Engineer: A lone tryptophan sits at the heart of the interface between this 74-residue minibinder and its target, a DUF1652 domain-containing protein from an unclassified Pseudomonas.

The target sequence is MLLSHADLRHIMETAFVPSLCKCTITADGLMSLELSHPRTQAEEFSLSGIPVAQLDTGRAIASLVLGIREEVRLRQVARPLRAMHQA

The starting binder is MSLIKRIFRILRRIRRLIERAGDKNREVREKALELITRIWEVLAESDDDFDIAELDEFEEELEELEEELEEEED

Co-folded model of the target and the binder:
């Protein structure tokens, strides 16, 4: 691994602005991400069990980040209807 | 200095810029969000040889946005 767990955590927490990102990494090297709306703190996305050994390059990290951003974007297309009815 | 750590610092500055701009300067905020996306796209295309000139360009754009926000705060 080219990055410390602390460095990786900081990168992930920055990657999803304006969404809030809580990133934790276990001693076993498994990463969890929870993205929240910055004003309401409603959960936008969560994923756990990500082996940080697979995140050993900037390319690997960027691919994960872009994939998550696209998934959040797609969920937001579905969520405007839900938010109008269930908020 | 590792290139990834330099990218980390740029991303941190962009985050602070987005937080400072908030609702008050949507143009700066949107430009900063586009910049962060472009940085991630460049990283995803890298073959482990990240171009330092591209980082310099990102930092210049970031500096321009920071100056634009400071002007708005006057």

Analyst: The structures here are computed, so every effect on binding is a prediction rather than a measurement. That tryptophan, W40 on binder helix 2, rests in a hydrophobic patch of target I11, A15, I61, A62, V65 and L66. Each mutant is compared with the parent, meaning the best design so far.

Engineer: How does L43Y+A44F+D47E stack up against the starting binder?

Analyst: Behind it in predicted binding, so the parent stays. On binder helix 2, A44 lies against target A62 and L43 grazes it, while loop residue D47 forms a salt bridge with target R59. The mutant has no reliable pose. Two aromatic rings may crowd this spot, but no replacement is isolated.

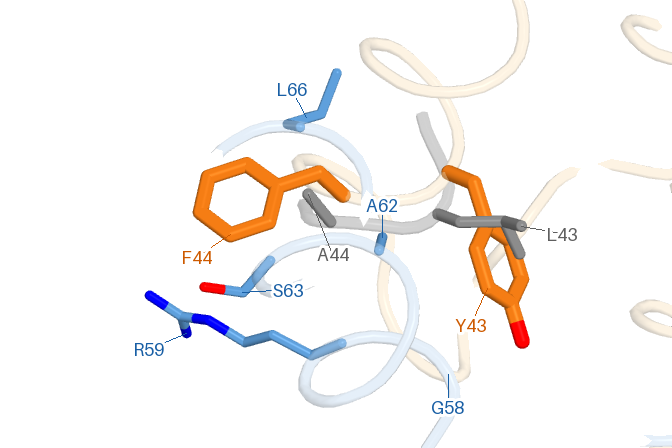
A44F and L43Y near target G58, R59 and A62, with old side chains gray, new ones orange and target residues blue. Dashes in these pictures mark polar contacts in a single prediction; the text goes by what most predictions agree on, which may be fewer bonds.

Engineer: What does K5M+R12S+R15A do to affinity?

Analyst: Predicted affinity rises, making this the parent. On binder helix 1, M5 trades a salt bridge with target D7 for packing against L3 and D7. Where R12 only brushed target T14, S12 hydrogen-bonds to target H10, and binder A15 keeps the contacts with target T14 and V17. Binder D48 gains target T57, while A44 loses a backbone hydrogen bond to target R59. Shorter, uncharged side chains may suit this face.

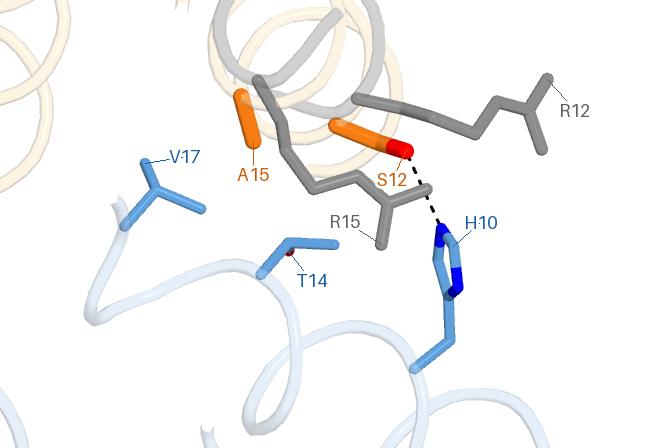
R15A and R12S beside target H10, T14 and V17.

Engineer: Does L43Q+D48Y damage binding?

Analyst: It does; predicted binding suffers badly. The parent's L43 touches target A62, and its loop residue D48 meets target T57 and hydrogen-bonds to the R59 backbone. The mutant cannot be placed with confidence, perhaps because it gives up both a nonpolar contact and a compact hydrogen-bond acceptor.

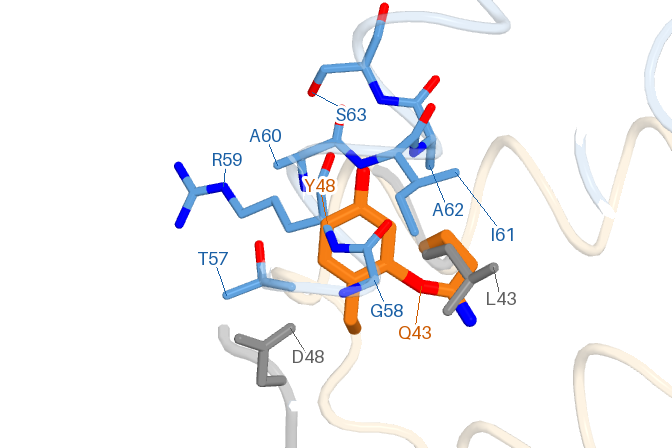
D48Y and L43Q laid onto the parent's pose, near target T57, R59 and A62.

Engineer: What would you anticipate from F8H+I36V+A44P?

Analyst: A steep predicted decline, with no dependable pose. In the parent, F8 nestles against target L3, I11 and I61, A44 meets target A62, and I36 has no lasting contact. Histidine may be too polar for that patch, and proline may distort helix 2.

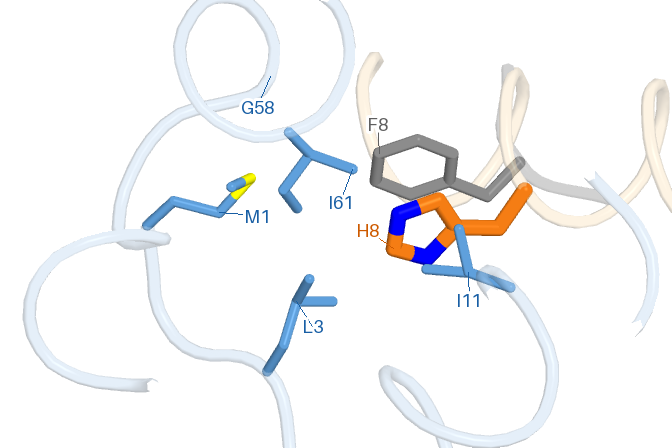
F8H laid onto the parent's pose, among target L3, I11 and I61.

Engineer: Where does F8T+W40F belong: stronger binder, weaker binder or no change?

Analyst: Weaker binder, as modelled. Binder T8 touches target H10 instead of the hydrophobic residues F8 reached. Binder F40 keeps most of the tryptophan's partners but loses target I61. The smaller side chains probably cover the patch less fully, though their effects cannot be separated.

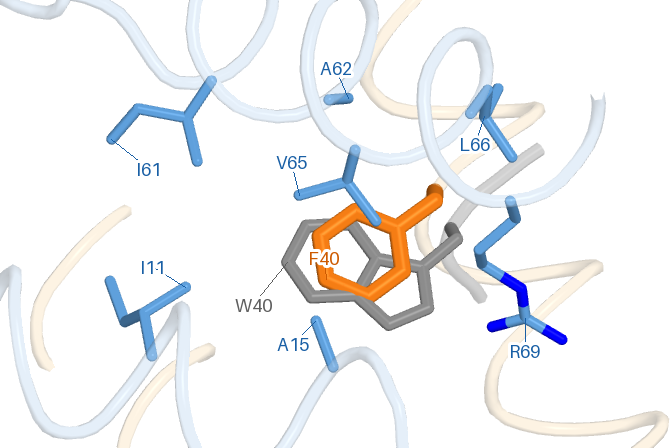
W40F facing target I11, I61, V65 and L66.

Engineer: Weaker or stronger with M5I+R29A?

Analyst: Weaker, by prediction. Binder M5 lay against target L3 and D7, whereas I5 hardly reaches L3. On helix 2, A29 loses the arginine's faint contact with target P18, and elsewhere binder I4 loses target M1. Methionine's flexible reach may be what is missing.

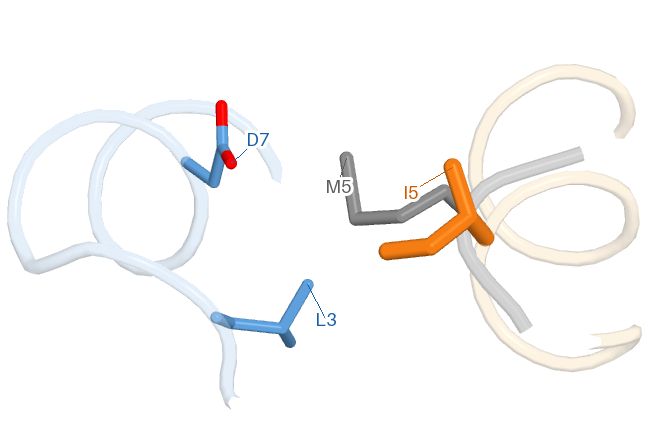
M5I beside target L3 and D7.

Engineer: How does W40F+A44K+S46W compare with the parent?

Analyst: Far behind it in the predictions, with no trustworthy pose. These helix 2 replacements shrink the central ring and add bulk at 46, which only skimmed target R59. Lysine may also fit poorly where alanine met target A62, close to the positive R59.

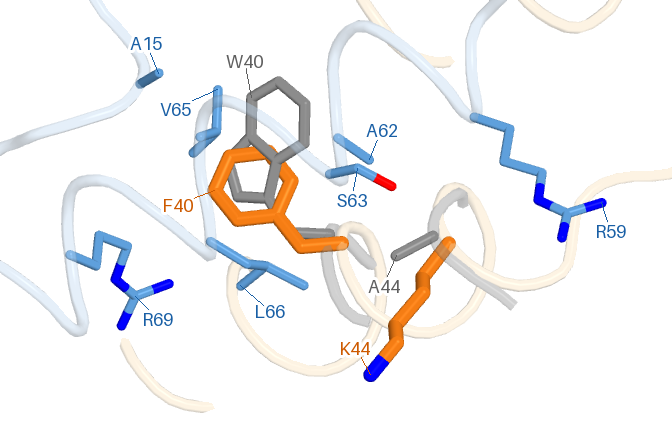
W40F and A44K laid onto the parent's pose, near target R59, A62 and L66.

Engineer: How does affinity change with A15T+W40T?

Analyst: Predicted affinity falls sharply, and no convincing pose emerges. Binder A15 sat against target T14 and V17, while W40 spanned the hydrophobic patch. Threonine is probably too small and polar to stand in for tryptophan, although A15T may contribute.

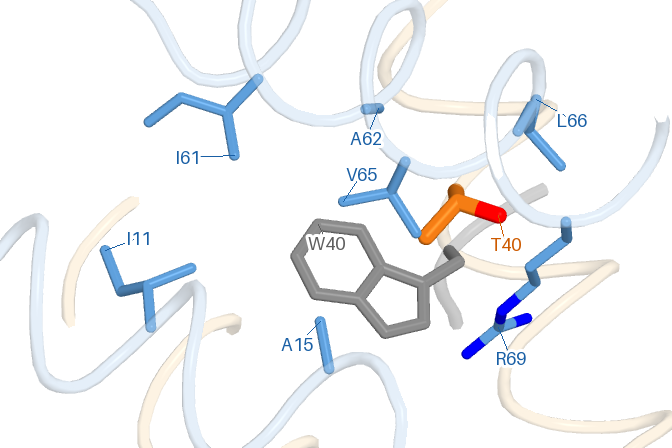
W40T facing target I11, I61, A62 and V65.

Engineer: Is A15K+S46W harmful to binding?

Analyst: It is; modelled binding suffers. Binder K15 still touches target T14 and V17, and W46, like the serine, only grazes target R59. But the pose shifts: binder F8 leaves target L3 and I61 and picks up H10, I4 loses target M1, and L33 gains target P18. The added bulk may pull helix 1 from its seat.

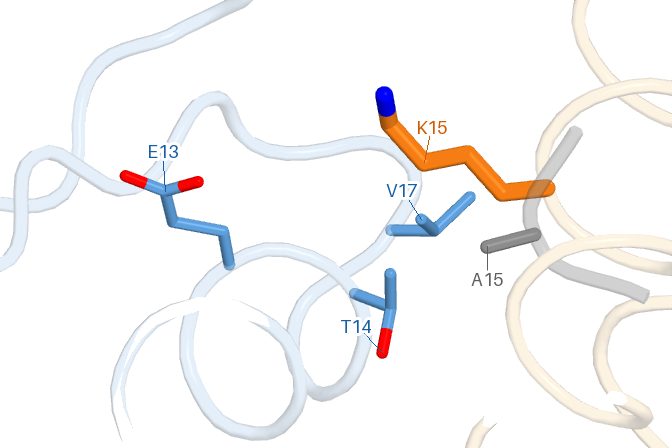
A15K near target E13, T14 and V17.

Engineer: What should I expect from I36Q+E54T?

Analyst: A predicted improvement, and this becomes the parent. On binder helix 2, I36 had no steady partner, but Q36 hydrogen-bonds to target R69, an arginine well suited to an amide oxygen. Binder D48 loses target T57. Position 54, on helix 3, stays out of contact, so the new bond is the likelier cause, though unproven.

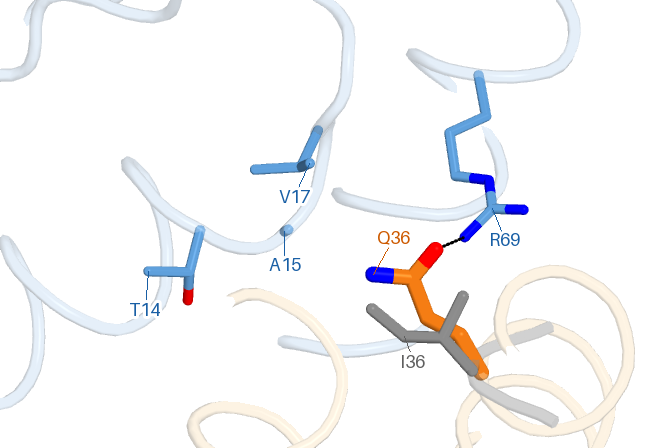
I36Q near target T14, V17 and R69.

Engineer: How would you classify E19Y+D48F: stronger, weaker or unchanged?

Analyst: A much weaker binder, by prediction. On helix 1, Y19 loses the contact E19 made with target V17. Binder F48 lies against target T57 and G58, which the aspartate only brushed, and Q36 gains a hydrogen bond to the target's T14 backbone. These contacts do not explain so large a drop.

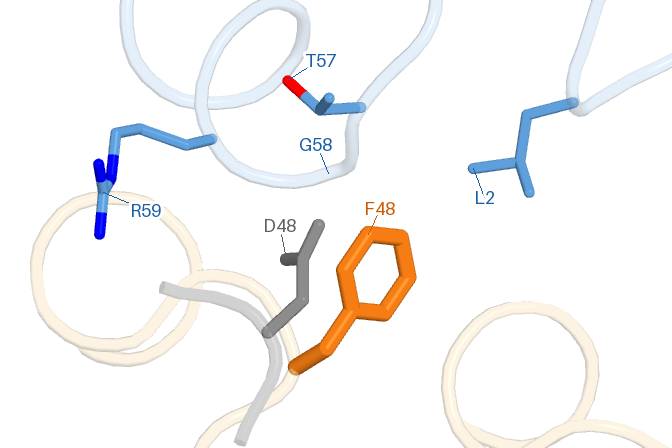
D48F beside target T57, G58 and R59.

Engineer: Is the binder weaker or stronger with R29Y+T37Q?

Analyst: Stronger, as computed, and both helix 2 replacements carry forward. Binder Y29 skims target P18 as arginine did, and Q37 keeps threonine's hydrogen bond to target R69. Neighboring Q36 now also rests against that arginine, so the paired glutamines may hold it more snugly.

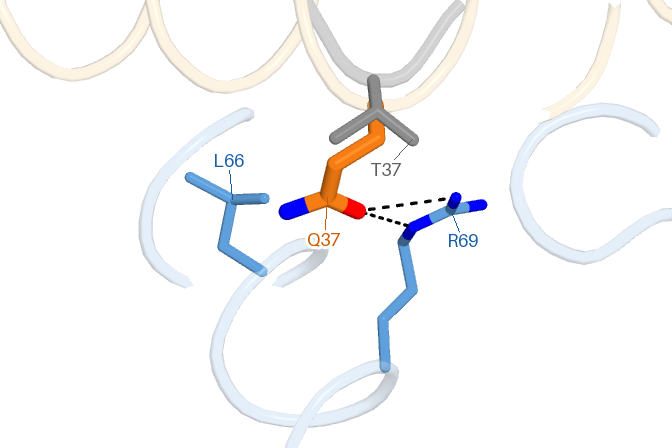
T37Q beside target L66 and R69.

Engineer: Where does L43I+E64Q+D74N stand against the parent?

Analyst: Ahead of it in predicted binding, so it takes over as parent. Binder I43 touches target G58 and A62, as leucine did. Positions 64, on helix 3, and 74, at the tail, each shed a negative charge without engaging the target. The contacts leave the gain unexplained.

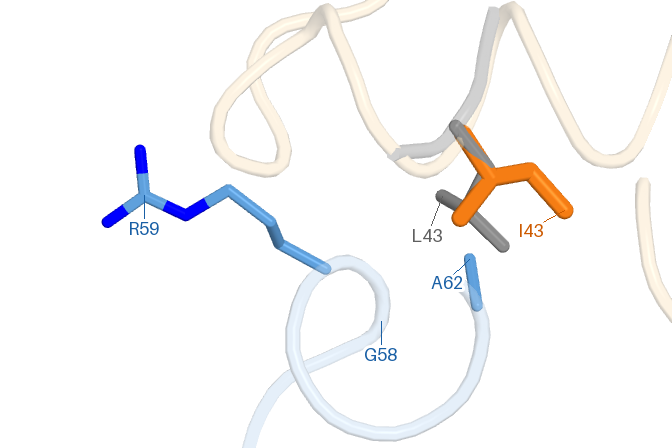
L43I near target G58, R59 and A62.

Engineer: What happens to affinity with E19F+W40I?

Analyst: Predicted affinity falls a long way. Binder I40 touches target A62, V65, L66 and R69, but gives up I11, A15 and I61. Binder F19 loses target V17, and D48 loses a hydrogen bond to the target's G58 backbone. Isoleucine seems to lack the breadth to span the patch, although E19F may share the blame.

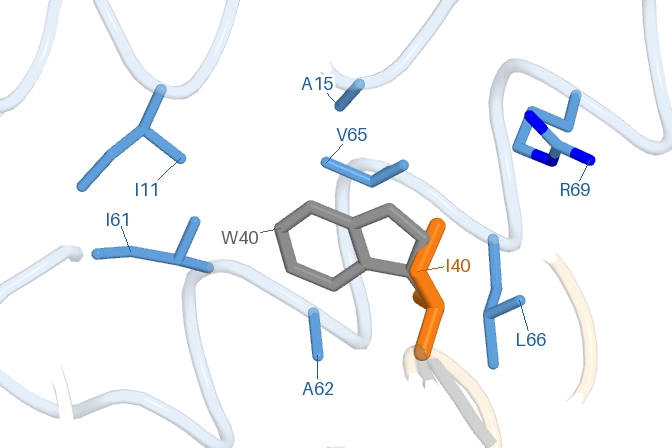
W40I facing target I11, A15, I61 and V65.

Engineer: Does I4L+E19R hurt binding?

Analyst: It doesn't; predicted binding is stable, and the parent stays. On binder helix 1, L4 keeps target M1 and G58, and R19 keeps target V17. Since reversing the charge is tolerated, position 19 may work through its flexible carbon stem.

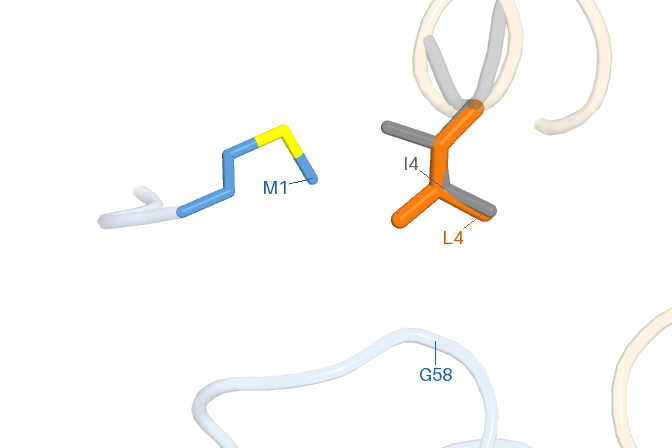
I4L beside target M1 and G58.

Engineer: What outcome do you anticipate for R26P+D56E+L62H?

Analyst: Essentially no predicted change, so it is not kept. Binder position 26, on helix 2, and positions 56 and 62, on helix 3, have no steady target contact before or after, which may explain the tolerance.

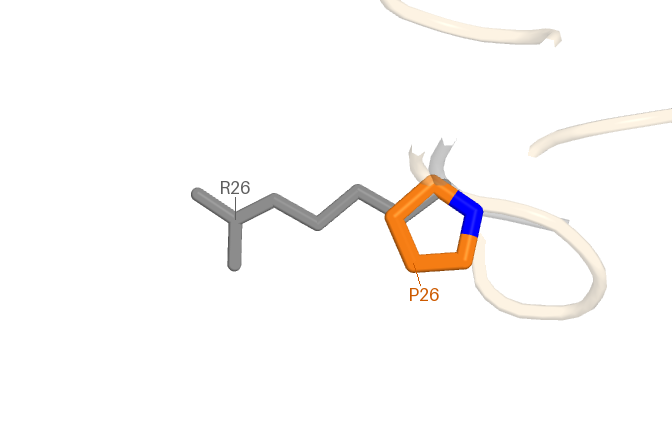
R26P, with no target residue close enough to be drawn.

Engineer: Stronger, weaker or no change for I43V+I52V?

Analyst: No change in expected binding, and the parent stands. Binder V43 retains isoleucine's contacts with target G58 and A62, so a smaller branched side chain seems sufficient. Position 52, on helix 3, remains off the interface.

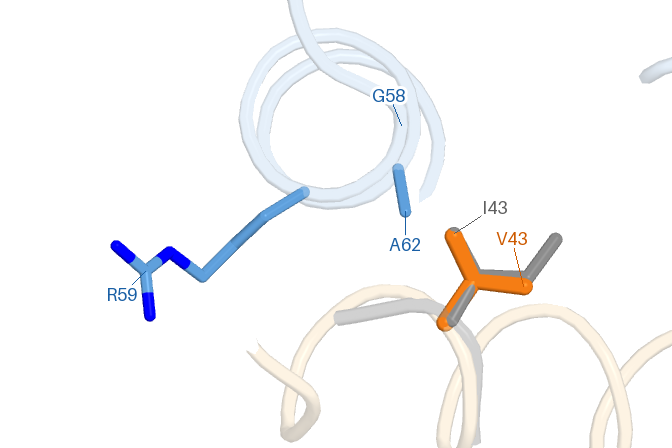
I43V near target G58, R59 and A62.

Engineer: Which design comes out best overall?

Analyst: The one carrying K5M+R12S+R15A+R29Y+I36Q+T37Q+L43I+E54T+E64Q+D74N. It is predicted to bind far better than the start, with a confidently modelled interface.

Its sequence is MSLIMRIFRILSRIARLIERAGDKNREVYEKALELQQRIWEVIAESDDDFDIATLDEFEEELEQLEEELEEEEN

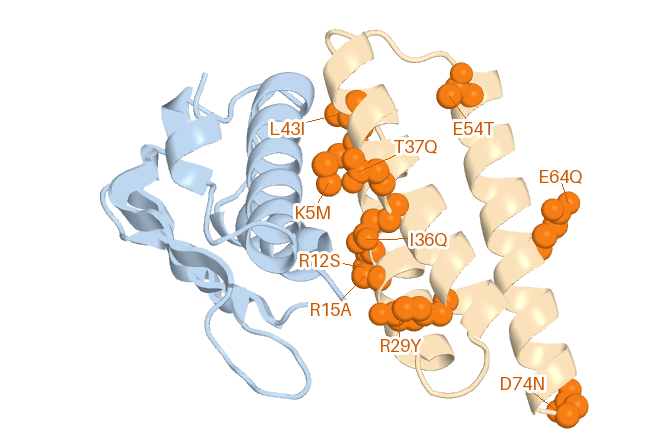
The final complex, with the target pale blue, the binder pale orange and side chains that differ from the start as orange spheres.

Engineer: So what does this target want from a binder?

Analyst: The predictions favor an aromatic center, with binder W40 spanning the hydrophobic patch and F8 against target I11. Along helix 1, they favor an aliphatic residue at 4, methionine at 5 for target L3, serine at 12 for target H10, alanine at 15 and a flexible side chain at 19 for target V17. On helix 2, glutamines at 36 and 37 suit target R69, while isoleucine or valine at 43 and alanine at 44 fit against target A62. The binder's loop aspartates, D47 and D48, engage the charge of target R59 and the nearby backbone.

The predictions disfavor mutants that shrink binder W40 or F8, add bulk at 15, 44 or 46, or put aromatic rings at 19, 43 or 48. Because the replacements come in groups, each preference at a single position remains an inference.